Mutating a nanobody against a bacterial SnoaL-like protein

The target is a bacterial SnoaL-like domain-containing protein: MNTEQIAQRLVELCRQGEYEQAQVELYADDAVSIEPEGLPPEALGNVRGMDAIREKGRKFNEGIETMHGSSVSDPVVAGNWFSLSMRLDVTMKGRGRIDMSEICVYRVRDGKIVHEQFFYDVG

The starting nanobody, numbered sequentially along its chain, is: EVQLVESGGGLVQPGRSLTLSCAASGFDVDYVADGWYRQAPGKQRELVAAISGSLTKYADSVKGRFTISRDNAKNSIYLQMNSLRPEDTALYYCAAFDFESLQRYWGQGTQVTVSS

Predicted structure:
């Protein structure tokens, strides 16, 4: 699949809540995941490899008490890169209701996502 | 209410070992990034060790001597400190960071003194 096909498939799966399937289907085994700058030093959010990326997603999903809503934009594609925005309105167990918005940027190499990077206000 | 309570500090001789504990309430330690910080007199607070999911990170000065761990059943984070040196003398703090709420929490600290 080319970059535009990957971007459209990722958006389709995310809109269906199929985040794990998107990772299985579209990600390279050595993909990296990057969180915004400005996080505290103990926030070890920058990871390499699909085992670590899946663990981040699994922990998040296990923490959901109530899903109030989500949205995923259409992708913007340029060369081997694409971006999208996501909004997530959830109540997390023991943490209350969170309304989060982020821009997600992805790089494609050899028909797979090799880089994901998230941008949101750190506060 | 979120609380972090450190314990296990004290006076120990160089070369000995000490285990610090941090009991968490109001959140599950498995869902956040956790860390141990320390602050020596006249110095800035520095990260000693961090754990998030299966990932760990250590300050260069403690690698090979200190081990951070998490016990989800007791909702606690630990710092095993081996081969203690006088320069490890500091007030040690437990910290937690929640990626979803972007909130950071601190304990009140426990004193570790390494002296002959």
């Amino acid at each position: 699949m080319n970059t535009e096909q990957i971007a459209q498939r990722l958006v389709e799966l995310c809109r269906q809540g199929e985040y794990e399937q998107a990772q299985v289907e579209l990600y390279a085994d050595d993909a990296v995941s990057i969180e915004p700058e400005g996080l505290p030093p103990e926030a070890l959010g920058n990871v390499r490899g699909m085992d670590a990326i899946r663990e981040k997603g699994r922990k998040f999903n296990e923490g959901i008490e109530t899903m109030h809503g989500s949205s995923v934009s259409d992708p913007v594609v340029a060369g081997n890169w694409f971006s999208l925005s996501m909004r997530l309105d959830v109540t997390m167990k023991g943490r209350g209701r969170i309304d989060m918005s982020e821009i997600c940027v992805y790089r494609v190499r050899d028909g797979k996502i090799v880089h994901e990077q998230f941008f949101y206000d750190v506060g | 209410e979120v609380q972090l309570v450190e314990s296990g500090g004290g006076l120990v001789q160089p070369g000995r070992s000490l285990t610090l504990s941090c009991a968490a309430s109001g959140f599950d330690v498995d869902y956040v990034a956790d860390g141990w910080y320390r602050q020596a007199p006249g110095k800035q607070r520095e990260l000693v060790a961090a754990i998030s999911g299966s990932l760990t990170k250590y300050a260069d000065s403690v690698k090979g001597r200190f081990t951070i761990s998490r016990d989800n059943a007791k909702n606690s984070i630990y710092l095993q400190m081996n081969s203690l040196r006088p320069e490890d003398t500091a007030l040690y703090y437990c910290a937690a960071f929640d990626f979803e709420s972007l909130q950071r929490y601190w304990g009140q600290g426990t004193q570790v003194t390494v002296s002959s």

All structures and effects on binding described here come from computation, and none from measurement.

Round 1. The binder takes two mutations, Gly35→Ala in CDR1 and Arg104→His in CDR3. Gly35 grazes target Glu42, while Arg104 forms a salt bridge with that glutamate and rests on target Pro40. The variant is predicted to bind worse than the start and is dropped. It cannot be placed reliably on the target. Histidine, usually uncharged, may be a poor partner for Glu42, but either mutation could be responsible.

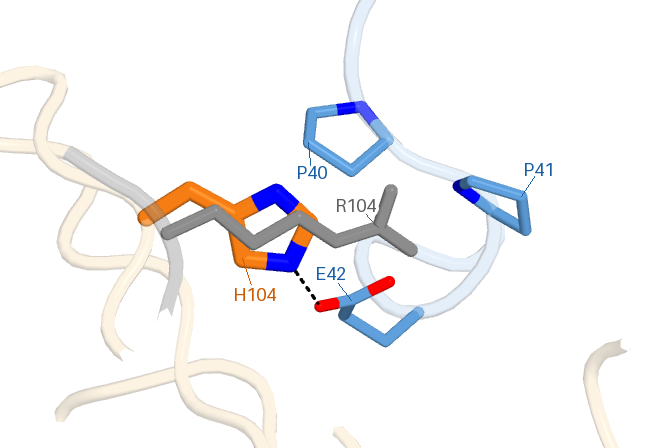
Arg104→His, with the old side chain in gray, the new one in orange, and target Pro40, Pro41 and Glu42 in blue. Here and below, any dashes link polar atoms that lie close in one sampled model; the discussion ignores those that don't recur across predictions.

Round 2. Ser101→Gly removes a CDR3 side chain that only brushes target Ile98. The result is inferior by the score, so serine stays. No dependable model of the complex emerges, though glycine may make the loop too flexible.

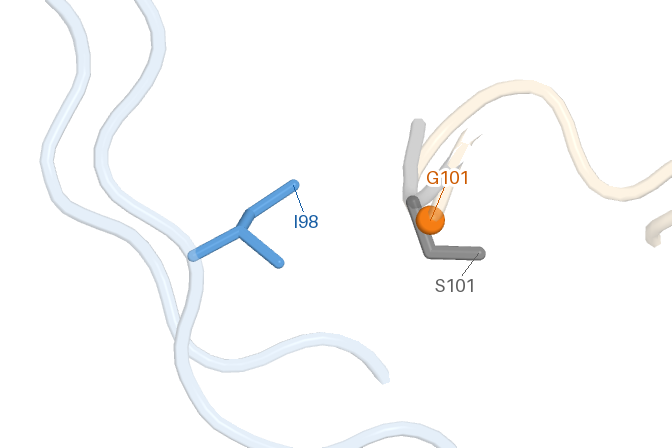
Ser101→Gly beside target Ile98.

Round 3. In CDR2, Ser52→Thr adds a methyl group to a residue lying against target Leu44. This is predicted to weaken binding, and the start remains the best design so far. The binding geometry is uncertain, but a branch so near the backbone may fit poorly here.

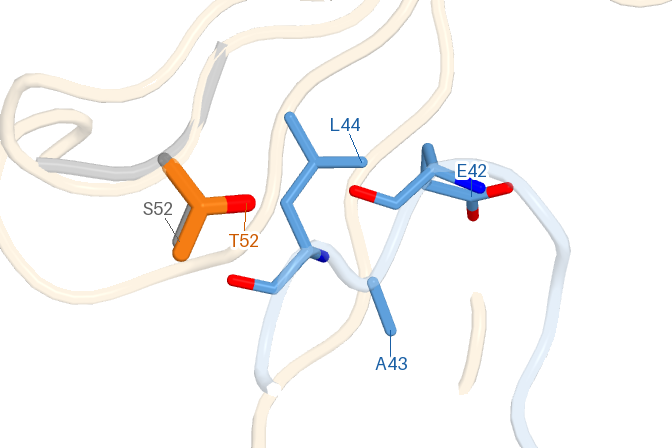
Ser52→Thr laid onto the earlier design's pose, with target Glu42, Ala43 and Leu44.

Round 4. Ser101→Thr makes the same chemical change in CDR3, where serine has only marginal contact with target Ile98. The variant is superior by the score and becomes the best design so far. Thr101 packs against target Arg95 and Ile98, and binder Asp30 gains a backbone hydrogen bond with target Lys59. The ranking of threonine over serine over glycine suggests that a little bulk fills space or steadies the loop.

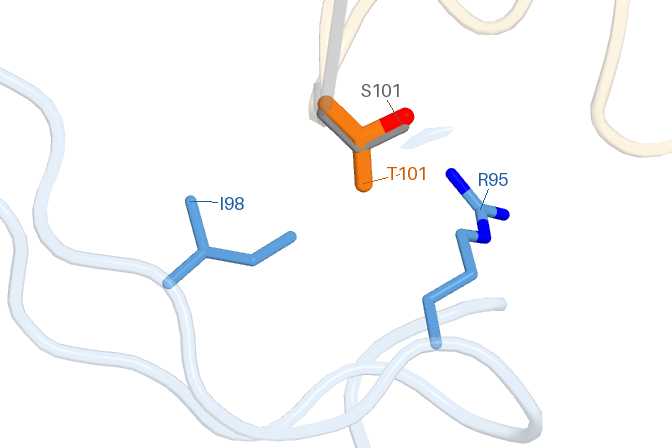
Ser101→Thr with target Arg95 and Ile98.

Round 5. Next door, Glu100→Pro replaces a residue that touches target Phe60, Met92 and Met100 and forms a salt bridge with target Arg95. The mutation is predicted to strengthen binding and is kept. Proline retains only the Met92 contact, so the contacts do not explain the gain. It may stiffen CDR3, or spare the cost of holding a charge against a hydrophobic patch.

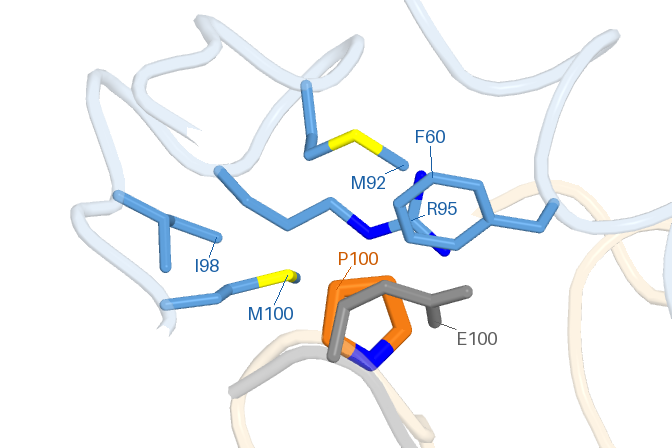
Glu100→Pro with target Phe60, Met92, Arg95, Ile98 and Met100.

Round 6. Ala50→Val enlarges a CDR2 residue that sits against target Glu42 and Leu44. The variant is predicted to bind far worse than the best design so far and is discarded. Valine touches the same partners, so its extra bulk probably crowds a space that alanine already fills.

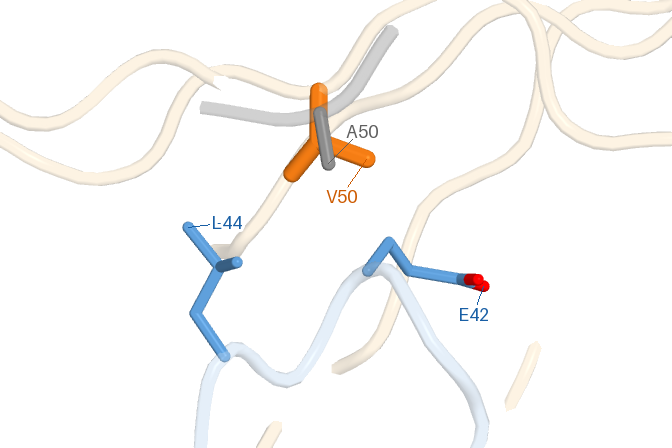
Ala50→Val with target Glu42 and Leu44.

Round 7. Pro100→Met and Arg104→Lys arrive together in CDR3. The proline contacts target Met92, and the arginine engages target Pro40 and Glu42. The pair is inferior by the score, and neither is retained. Yet the new methionine reaches target Phe60, Met92, Arg95 and Met100, and lysine preserves both the packing and the salt bridge. Wider contact need not mean a better design: the cost may lie in losing proline's rigidity, arginine's broad hydrogen-bonding group, or both.

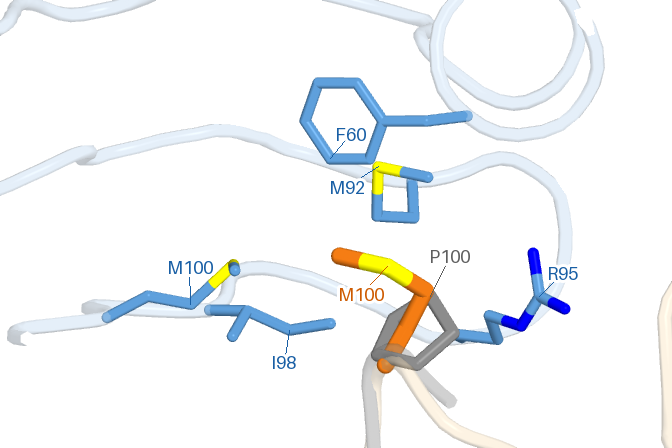
Binder Pro100→Met with target Phe60, Met92, Arg95, Ile98 and Met100.

Round 8. Ala33→Ser adds a hydroxyl to a CDR1 residue resting on target Ala43. Predicted to bind better, this variant becomes the best design so far. Ser33 keeps the packing and hydrogen-bonds to the Ala43 backbone, while binder Tyr31 gains contact with target Arg95. The likely benefit is a polar bond obtained with very little added volume.

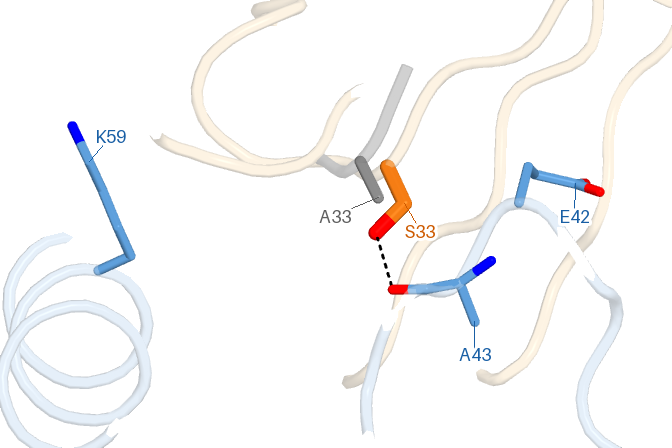
Ala33→Ser with target Glu42, Ala43 and Lys59.

Round 9. Gly35→Pro alters the binder glycine that lies just within reach of target Glu42. It is predicted to weaken binding greatly and is rejected. There is no trustworthy pose to inspect. Proline restricts the backbone and lacks an amide hydrogen, so it may distort the nanobody locally; the alanine variant in round 1 is also consistent with limited room here.

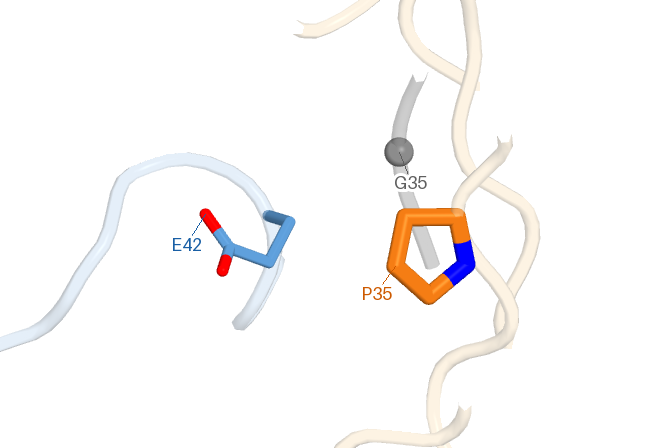
Gly35→Pro near target Glu42.

Round 10. Ala50→Arg puts a long, positive side chain where the binder's alanine meets target Glu42 and Leu44. The variant is far inferior by the score, and alanine stays. Its position on the target is unresolved. Since valine also fares badly, size probably outweighs any attraction to the glutamate.

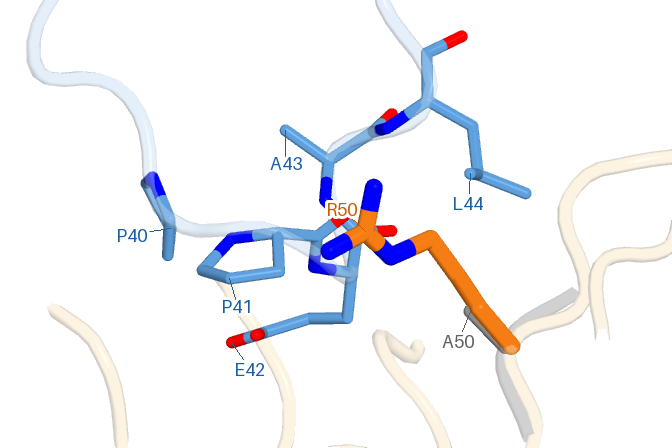
Ala50→Arg laid onto the earlier design's pose, with target residues Pro40 through Leu44.

Round 11. This round combines Asp34→Ser in CDR1 with Ser52→Arg in CDR2. Asp34 scarcely meets target Glu42, and Ser52 leans on target Leu44. Together the mutations are predicted to strengthen binding, and both are carried forward. Ser34 remains peripheral, whereas Arg52 hydrogen-bonds to the Leu44 backbone and packs against target Leu44 and Lys56, despite the lysine's like charge. Binder Ser33 shifts its hydrogen bond from the backbone of target Ala43 to that of Glu42, and binder Ser54 loses a backbone hydrogen bond with target Glu55. Arginine may offer reach without threonine's early branch, and removing Asp34 may ease repulsion near Glu42, but their contributions cannot be separated.

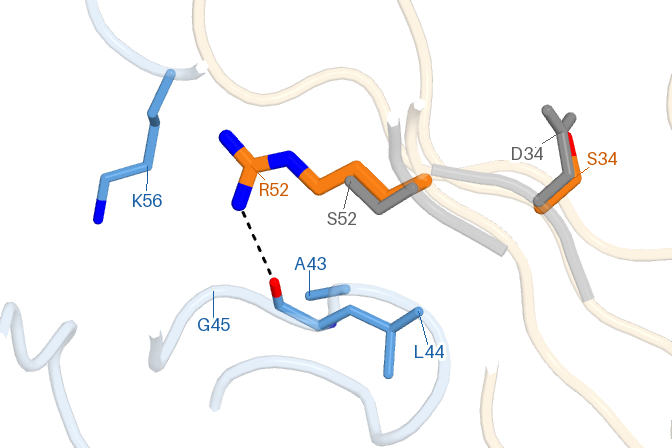
Ser52→Arg and Asp34→Ser with target Ala43, Leu44, Gly45 and Lys56.

Round 12. Asp98→Glu lengthens the CDR3 acid that packs against target Arg95 and forms a salt bridge with it. The variant is predicted to bind worse and is set aside. Both interactions survive, but binder Leu102 loses touch with target Val122. Accommodating the longer side chain may displace the loop.

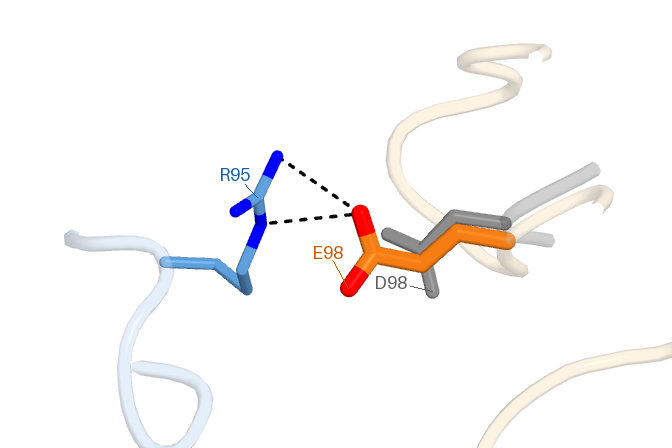
Asp98→Glu with target Arg95.

Round 13. Asp30→Glu lengthens another acid, the CDR1 salt-bridge partner of target Lys59. The two designs are about level by the score, so aspartate is retained. Glu30 keeps the bridge but comes near the negative charge of target Glu62, while binder Ser54 gains hydrogen bonding to target Glu55. These effects may cancel.

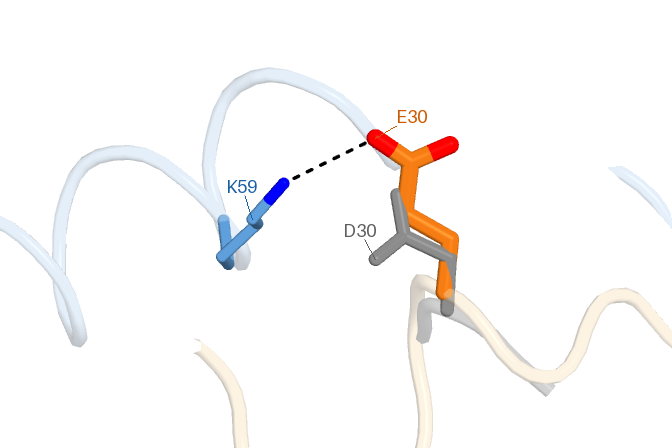
Asp30→Glu with target Lys59.

Round 14. Asp98→Lys reverses the charge of the binder residue paired with target Arg95. This is predicted to weaken binding sharply and is not kept. The salt bridge disappears, and lysine merely skims target Lys93, Gly94 and Arg95. This positive stretch appears to call for an acid, preferably of aspartate's length.

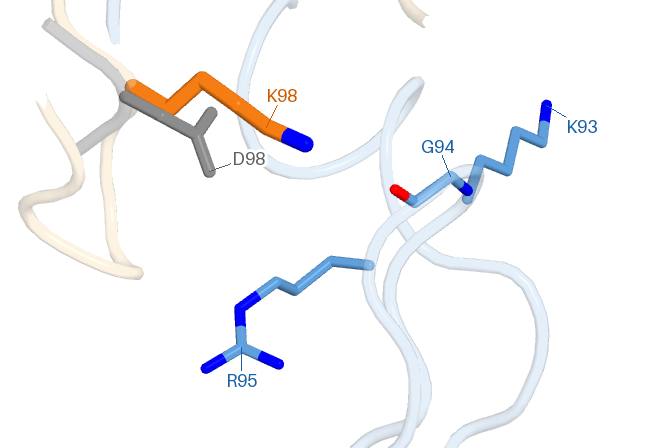
Asp98→Lys with target Lys93, Gly94 and Arg95.

Round 15. CDR3 takes Pro100→Gly and Arg104→Tyr. In the best design so far, the proline lies against target Phe60 and Met92, and the arginine contacts target Pro40 and pairs with Glu42. The combination is far inferior by the score and is dropped. Glycine hardly reaches target Arg95 and Ile98, and tyrosine makes only a glancing contact with target Gly123. Lost packing, a looser loop and the missing salt bridge could all contribute.

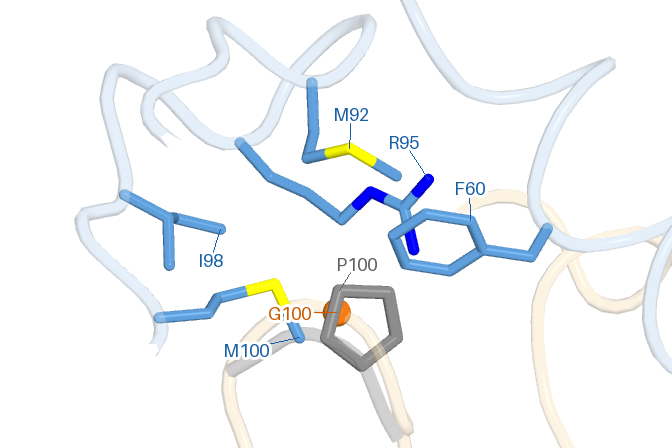
Pro100→Gly with target Phe60, Met92, Arg95, Ile98 and Met100.

Round 16. Phe97→Leu replaces a CDR3 aromatic ring that covers target Leu39, Pro40 and Ala43. The variant is predicted to bind much worse, so phenylalanine stays. Leucine still meets Pro40 and Ala43 but loses Leu39, which suggests that this patch needs the ring's size and shape as well as its hydrophobicity.

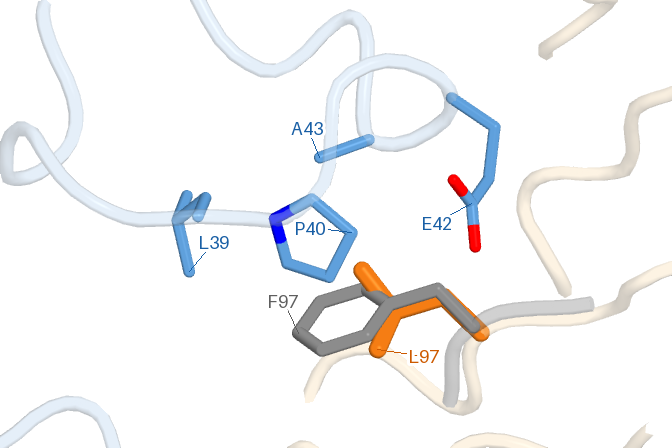
Phe97→Leu with target Leu39, Pro40, Glu42 and Ala43.

The best design overall comes from round 11 and carries Ala33→Ser, Asp34→Ser, Ser52→Arg, Glu100→Pro and Ser101→Thr. Its interface is modelled with confidence, and it is predicted to bind far better than the start. Its sequence is: EVQLVESGGGLVQPGRSLTLSCAASGFDVDYVSSGWYRQAPGKQRELVAAIRGSLTKYADSVKGRFTISRDNAKNSIYLQMNSLRPEDTALYYCAAFDFPTLQRYWGQGTQVTVSS

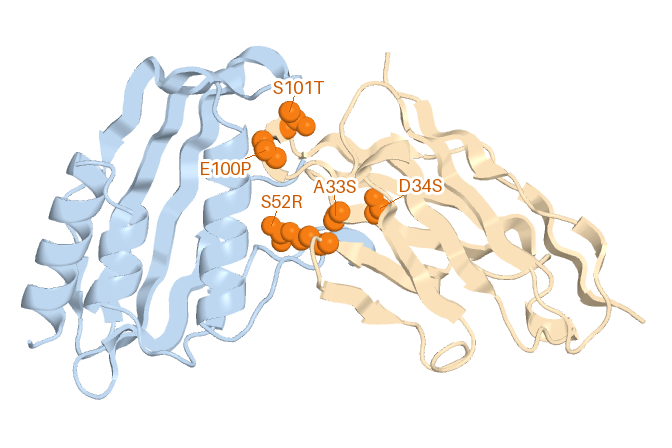
The final complex, with the target in pale blue, the binder in pale orange, and side chains that differ from the start as orange spheres.

The predictions favor a binder that fits closely around the target stretch from Leu39 to Gly45. On the binder, aromatic Phe97 and Phe99 cover target Leu39 and Ala43, while Tyr37 offers a hydrogen bond and Arg104 a positive charge to target Glu42. Hydrogen-bond donors at binder positions 33 and 52 reach the backbone of this stretch, although Arg52 is favored only as tested, together with Ser34. Binder Ala50 and Gly35 appear best kept small.

Elsewhere, the predictions favor acids facing the target's positive residues: aspartate at binder position 98 for Arg95, and either aspartate or glutamate at position 30 for Lys59. They also favor binder Pro100 against target Phe60 and Met92, followed by threonine at 101. The changes to avoid in the binder are added bulk at 50, proline at 35, threonine at 52, leucine at 97, a positive charge at 98 and glycine at 101. Replacing Arg104 also looks risky, though it is only ever tested alongside another mutation.